Substitutions in a minibinder directed at the S-protein homolog of Lupinus luteus

The target is the S-protein homolog from Lupinus luteus: MIMVGSSIHTLRFFSLSLLVVSLVTLSDGRSVNIKNYLRNDLLSILCRSEDKHLGMKVLNYERELTLPIEAKISKTSTFTCNMEWNGRIHKLDVFNSERDGKVGKDLKWSIQNDRPCLWNYSTNKYDLCKYSYS

The starting minibinder is: MADFEFDDDIENSLSEAAKEIYKEFKKFVKSPKNPREFLKFLEEARKKISSKDFKIFKRFVLFYLRVQLQ

Folding the sequences together gives this model.
Amino acid sequence: MIMVGSSIHTLRFFSLSLLVVSLVTLSDGRSVNIKNYLRNDLLSILCRSEDKHLGMKVLNYERELTLPIEAKISKTSTFTCNMEWNGRIHKLDVFNSERDGKVGKDLKWSIQNDRPCLWNYSTNKYDLCKYSYS
Amino acid sequence: MADFEFDDDIENSLSEAAKEIYKEFKKFVKSPKNPREFLKFLEEARKKISSKDFKIFKRFVLFYLRVQLQ
Repeated sequence: MIMVGSSIHTLRFFSLSLLVVSLVTLSDGRSVNIKNYLRNDLLSILCRSEDKHLGMKVLNYERELTLPIEAKISKTSTFTCNMEWNGRIHKLDVFNSERDGKVGKDLKWSIQNDRPCLWNYSTNKYDLCKYSYS
Repeated sequence: MADFEFDDDIENSLSEAAKEIYKEFKKFVKSPKNPREFLKFLEEARKKISSKDFKIFKRFVLFYLRVQLQ
């Protein structure tokens, strides 16, 4: 029985496969969650990144959407949302790699009338309110 | 590009006439339009759907104009 040649080729495939899997598994995927916390009003939202435009979405009070953000090793990416209520446009960078790149967790936004607030995983509350609409 | 997506709550509350107006608007915006054509579209839509549904539709059309055309 001549099985030795097959075993040697099998070992080569396994070694190369393990190396490729190790290199690929270095990716880090995140998402951005956006919740409508405008009391008793609809949130109209249109988000875009460098690579894609999302369609216009409408969220009722306390509803949310999730935007997948492909993890990139590159240093620049931005996800921007235009939002409407009360006849005014409010703009927010819901993800910015320079601002948010070191955070290893998903970003969760509460859209409130006065300002947006980010989820604080230490308190389990939307109490990080140092941001503003533009 | 001109797609509208609603929460299930909102979608379930729209009349069939309102759903048809959104379909017509998607077709309407496939070709270039001037502002007066948008106003005419809104006036015709007002005649076809309830005041409640029209209020929502008008907000979407105005949002579309301010974001997509600016």

Every structure and effect reported here derives from computational prediction rather than measurement.

(1) The Phe63→Met mutant, modelled in complex with the target, is seemingly a far weaker binder than the starting design, which remains the parent. From the binder's fourth helix, Phe63 rests against target residues Ser44, Ile45, Leu46, Met56, Asn82, Met83, Glu84 and Ile89. With methionine, no reliable binding arrangement emerges, perhaps because a flexible, unbranched side chain fills this broad patch poorly.

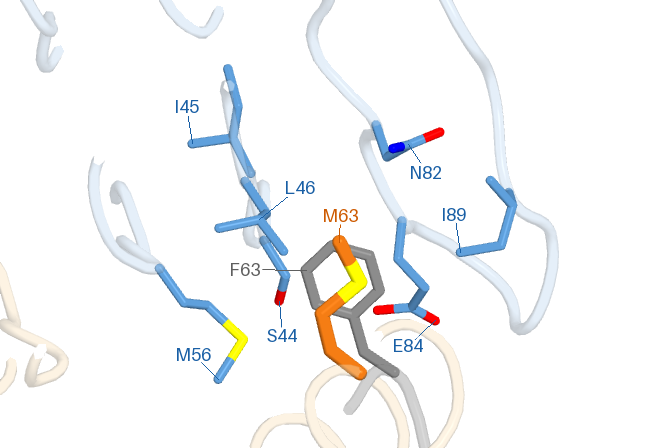
Phe63→Met, with the old side chain in gray, the new one in orange, and target residues including Leu46, Asn82 and Ile89 in blue. Throughout, dashed lines are the polar contacts of just the one model drawn; the description keeps to bonds found in a majority of the models.

(2) If Glu11→Phe is introduced in the first helix, the predicted result is a large improvement in binding, and this mutant becomes the parent. Neither side chain touches the target consistently, so the effect is presumably indirect. Elsewhere, binder Ala2 and Gln68 gain contacts with target His53, and binder Val67 gains a backbone hydrogen bond to target Arg48, while binder Asp3 loses its backbone bond to target Met56.

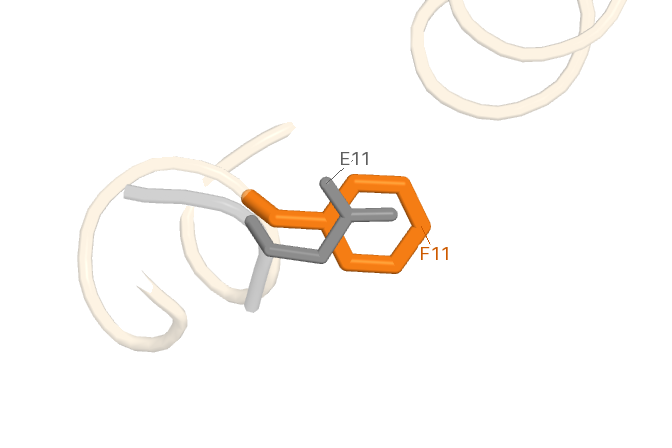
Glu11→Phe, with no target residue near enough to be drawn.

(3) Computed against the parent, Phe6→Tyr with Val67→Ala is strongly negative for binding. In the parent, Phe6 on the binder's strand lies against target Val58, and Val67 in the fourth helix meets target Leu46 and Asn82. The mutant cannot be placed on the target with confidence. Either the added hydroxyl or the shortened side chain could spoil nonpolar packing, and the pair does not distinguish between them.

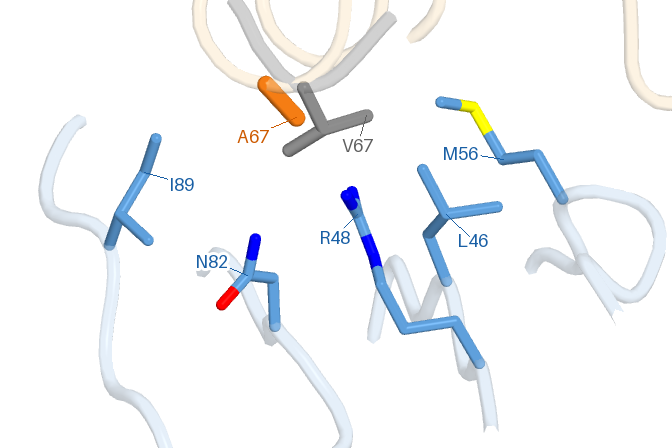
Val67→Ala beside target Leu46, Arg48 and Asn82.

(4) As far as predicted binding goes, Phe6→Gln is highly detrimental. The aromatic ring that covers target Val58 gives way to a polar amide, and the model finds no convincing complex. This suggests that the binder's strand needs a hydrophobic side chain here, whether to meet the target or to support its own fold.

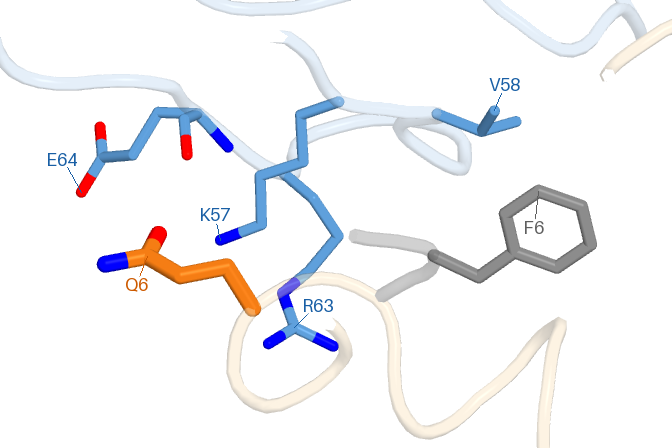
Phe6→Gln laid onto the parent's pose, near target Lys57, Val58 and Arg63.

(5) Swapping in Val67→Leu is expected to leave a weaker binder. Leucine still meets target Leu46 and Asn82, but the backbone hydrogen bond to target Arg48 disappears. Neighbouring binder Gln68 loses target His53 and Met56, and binder Asp7 loses its bond to target Asn60. The longer side chain may displace the end of the helix, a cost that new contacts with target Lys57 and Leu42 apparently do not repay.

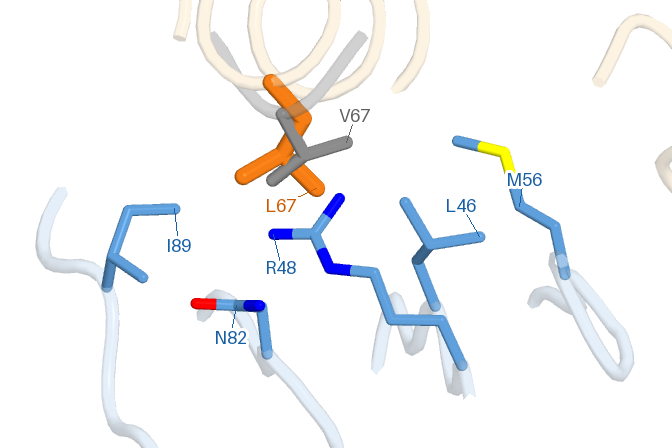
Val67→Leu with target Leu46, Arg48, Met56 and Asn82.

(6) The mutant carrying Asp7→Ser and Lys40→Glu, modelled with the target, appears to be a stronger binder and becomes the parent. In the loop after the binder's strand, serine gives up aspartate's salt bridge to target Lys57 but keeps the hydrogen bonds to the backbone of target Val58 and Asn60, along with packing against Leu59 and Arg63. Nearby, binder Asp3 regains its backbone bond to target Met56, and binder Phe4 reaches target Val58. Position 40, in the third helix, has no lasting target contact in either form, although neither substitution can be credited alone.

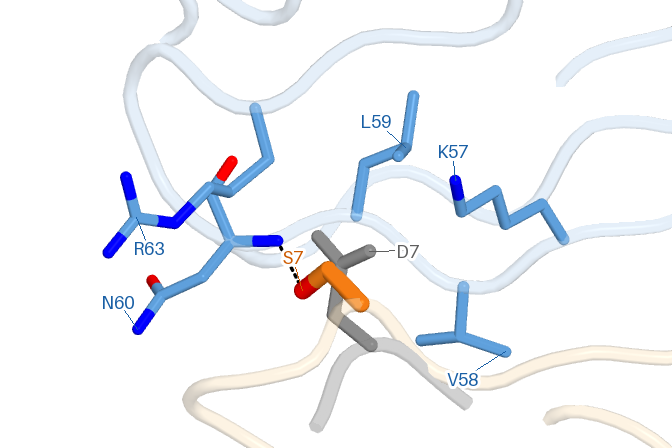
Asp7→Ser alongside target Lys57, Val58, Leu59, Asn60 and Arg63.

(7) If Asp3→Pro is introduced in the loop before the strand, the prediction is a severe impairment of binding. The backbone hydrogen bond with target Met56 persists, and the contacts do not explain the loss. Proline restricts backbone geometry, which might be unfavourable at the entrance to the strand.

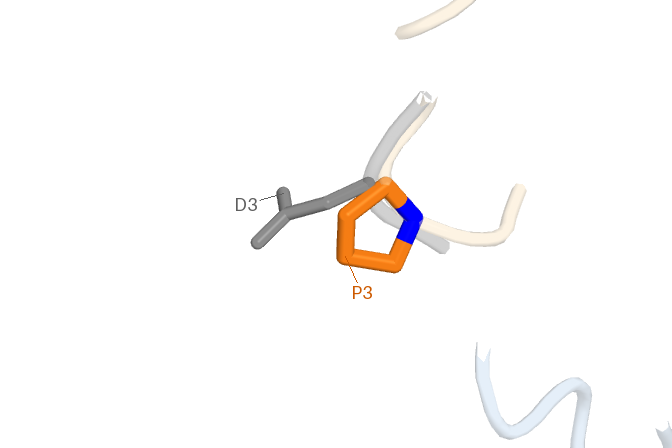
Asp3→Pro, with no target residue within drawing range.

(8) For Phe6→Tyr combined with Tyr64→Phe, the computed outcome relative to the parent is sharply negative. Tyr64, in the fourth helix, normally lies against target Leu46 and Met56, and Phe6 against target Val58, but the mutant has no dependable bound structure. Tyrosine at position 6 is shared with mutant 3, which casts suspicion on it, although it is never tested alone.

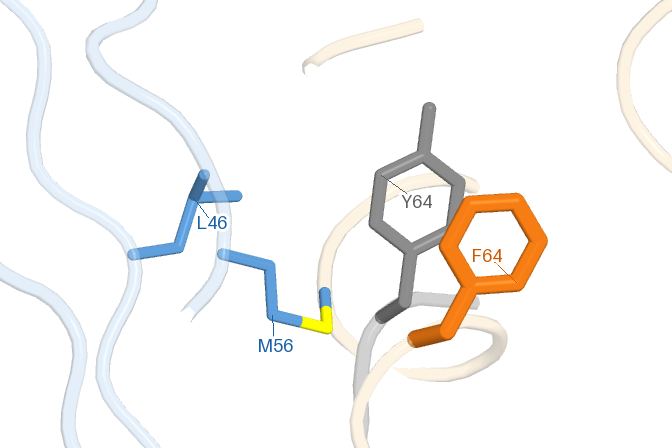
Tyr64→Phe next to target Leu46 and Met56.

(9) Where binding is concerned, Ser7→Glu is predicted to be very harmful. Glutamate restores a salt bridge to target Lys57 but loses the hydrogen bond to the backbone of target Asn60. Binder Asp3, Phe4 and Asp9 also lose contacts with target Met56, Val58 and Arg63, respectively. Both aspartate and serine can make the Asn60 bond, so a short polar side chain seems to matter more here than charge pairing.

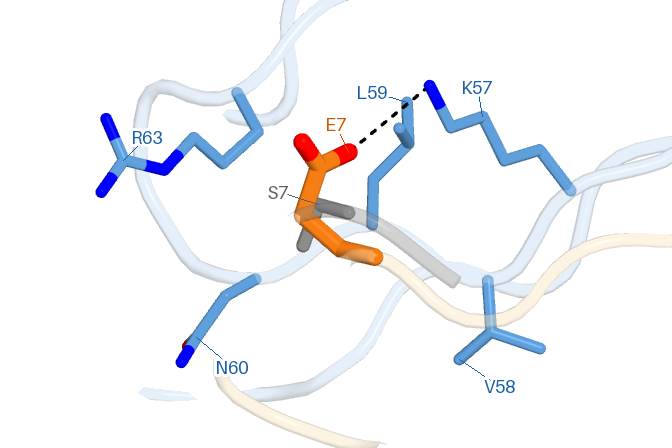
Ser7→Glu among target Lys57, Val58, Asn60 and Arg63.

(10) Swapping in Arg59→Thr is expected to leave about as good a binder, and the parent is retained. From the fourth helix, arginine forms salt bridges with target Asp41 and Glu84 and a hydrogen bond to the backbone of target Leu42, whereas threonine only grazes Glu84. These charged interactions may contribute little overall, as is common when water competes for them.

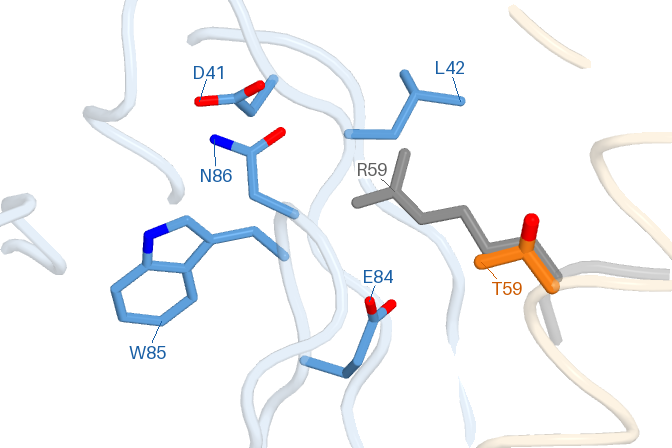
Arg59→Thr facing target Asp41, Leu42 and Glu84.

(11) The mutant with Gln68→Ile and Leu69→Phe, modelled in the complex, seemingly binds more strongly and becomes the parent. At the end of the fourth helix, isoleucine keeps glutamine's contact with target Leu46 but gives up its hydrogen bonds to target Arg48 and His53. Position 69 has no persistent target contact before or after, while binder Val29 newly meets target Met56. A nonpolar partner may suit Leu46, but the two substitutions are not separated.

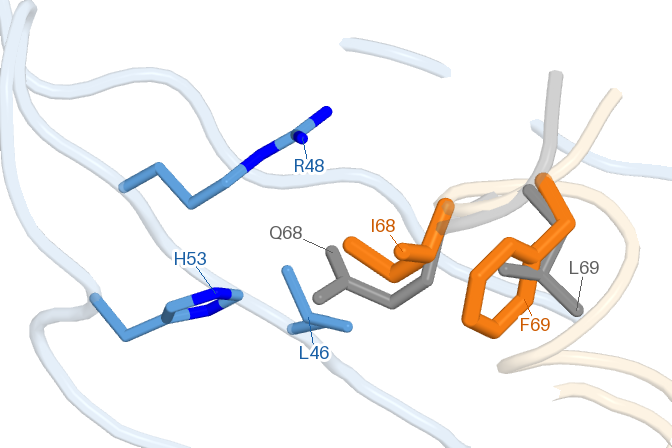
Gln68→Ile and Leu69→Phe with target Leu46, Arg48 and His53.

(12) If Glu5→Met and Arg59→Phe are introduced together, the predicted verdict is a large impairment. In the parent's strand, Glu5 pairs its backbone with target Met56 and Val58 and forms a salt bridge with target Lys57. The mutant removes this charge together with the one facing target Asp41 and Glu84, and yields no credible complex. Since threonine is tolerated at position 59, the loss of arginine alone is an unlikely cause, but either new side chain could be responsible.

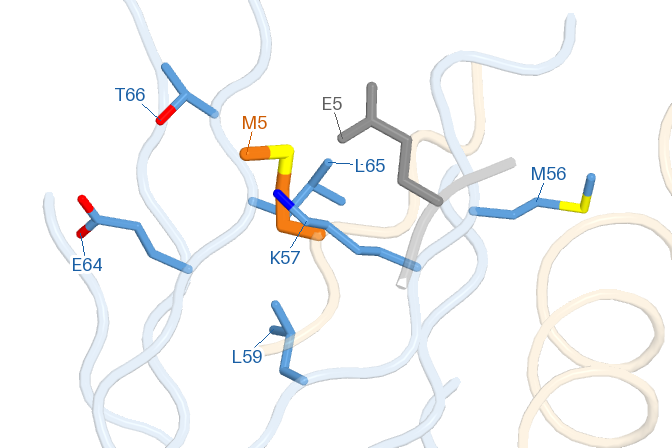
Glu5→Met superimposed on the parent's pose, near target Met56, Lys57 and Leu59.

(13) Computed against the parent, Ser7→Val with Phe63→Met is strongly unfavourable for binding. Valine lacks serine's hydroxyl beside target Asn60, methionine replaces the ring lying among target Ile45, Leu46 and Ile89, and the binder's placement becomes uncertain. Phe63→Met has a similar effect by itself in mutant 1, so it may suffice here, leaving the contribution of valine unresolved.

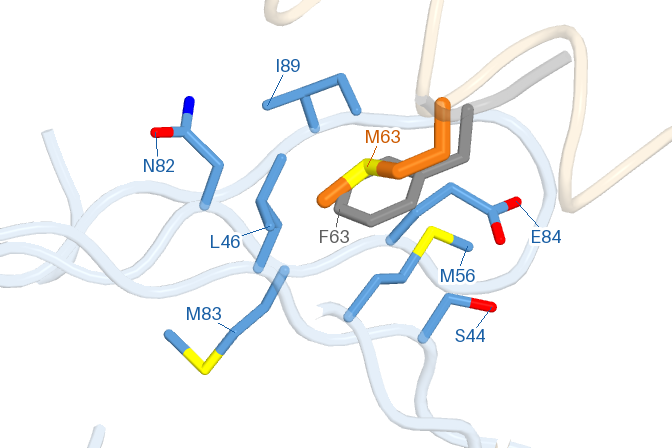
Phe63→Met surrounded by target Ser44, Leu46, Asn82, Glu84 and Ile89.

(14) In terms of predicted binding, Ile10→Phe is highly detrimental. Isoleucine in the first helix fits against target Leu42, Val58, Leu59 and Asn60, whereas phenylalanine retains only Leu42 and Val58. Binder Phe4, Val29 and Ile68 also lose packing contacts, although binder Arg59 and Phe63 gain some. The ring is plausibly too bulky for this site and shifts the binder on the target.

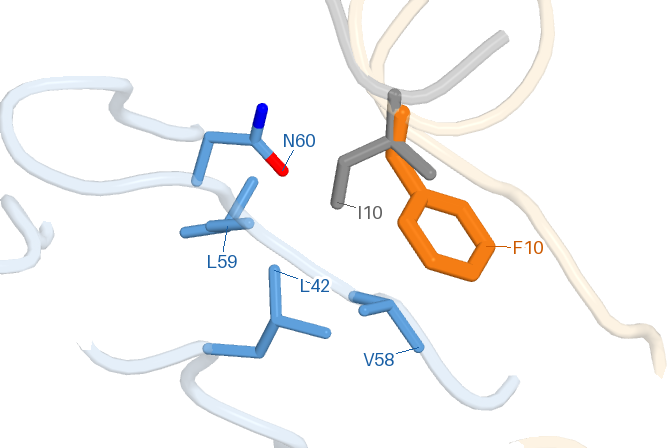
Ile10→Phe against target Leu42, Val58, Leu59 and Asn60.

(15) Swapping in Phe63→Leu is expected to leave binding about unchanged, and the parent is kept. Leucine maintains contact with target Ser44, Ile45, Asn82, Glu84 and Ile89, though not with Leu46 or Met83. An aromatic ring therefore seems dispensable. The contrast with methionine, tested in earlier parents, suggests that shape matters as well as hydrophobicity, with branched leucine the better stand-in for the ring.

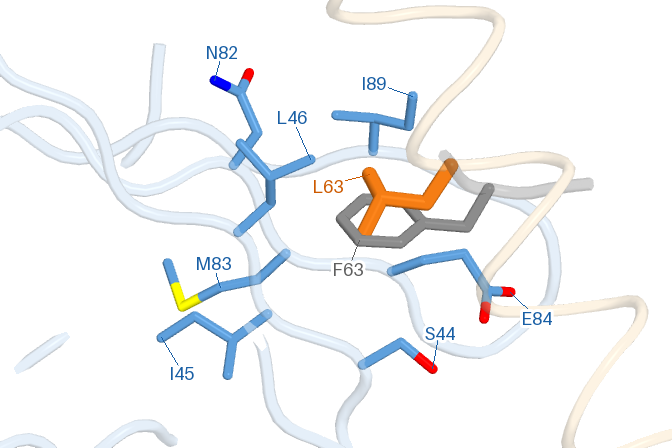
Phe63→Leu amid target Ser44, Ile45, Leu46, Asn82 and Ile89.

(16) The mutant bearing Phe6→Leu and Ser7→Val appears, in the modelled complex, to be a much weaker binder. Leucine still touches target Val58, but valine loses serine's hydrogen bonds to target Val58 and Asn60 and its contact with Arg63. Binder Glu5 also loses its backbone bond to Val58. The pairing between the strands thus seems to loosen, although the effect cannot be assigned to either substitution.

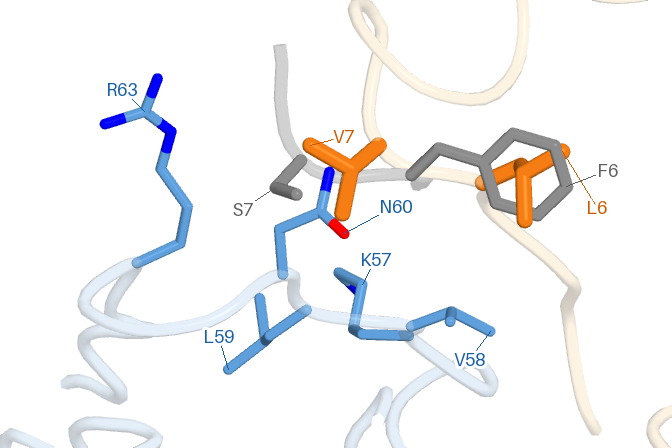
Phe6→Leu and Ser7→Val along target Lys57, Val58, Leu59 and Asn60.

(17) If Ile68→Val is introduced, essentially no change in binding is predicted, and the parent stands. Isoleucine rests on target Leu46, while the shorter valine only brushes target Leu46, Arg48 and His53. Close packing from position 68 therefore appears to matter little, which cautions against attributing the gain in mutant 11 to that contact.

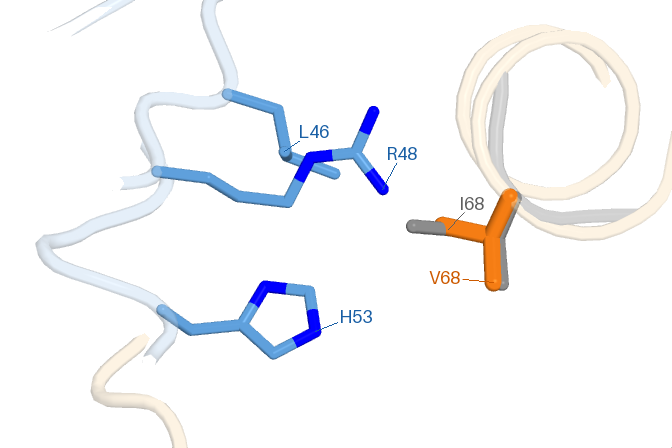
Ile68→Val near target Leu46, Arg48 and His53.

The best design overall is mutant 11, which carries Asp7→Ser, Glu11→Phe, Lys40→Glu, Gln68→Ile and Leu69→Phe. Its interface is modelled with confidence, and it is predicted to bind far better than the starting design. Its sequence is: MADFEFSDDIFNSLSEAAKEIYKEFKKFVKSPKNPREFLEFLEEARKKISSKDFKIFKRFVLFYLRVIFQ

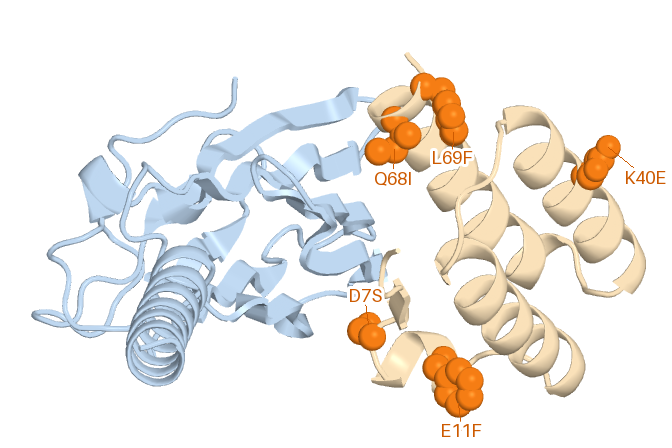
The whole final complex, with the target in pale blue, the binder in pale orange, and side chains that differ from the start as orange spheres.

The predictions favour a binder that pairs a short strand with the backbone of target Met56 and Val58 and lays a helix across the adjacent, largely nonpolar surface. In and around the strand, they favour Glu5 opposite target Lys57, phenylalanine at position 6, a short polar residue such as serine at position 7 beside target Asn60, and isoleucine rather than a bulky ring at position 10. In the fourth helix, position 63 is best served by phenylalanine or leucine, and position 67 by valine against target Leu46 and Asn82. Phenylalanine at position 11 is strongly favoured despite lacking a steady target contact, while position 59 tolerates threonine and position 68 valine.

The substitutions to avoid, on the evidence of single mutants, are proline at 3, glutamine at 6, glutamate at 7, phenylalanine at 10, methionine at 63 and leucine at 67. Every mutant that replaces Phe6 is also predicted to bind far more weakly. Overall, the predictions favour intact backbone pairing and well-fitted hydrophobic side chains over additional salt bridges.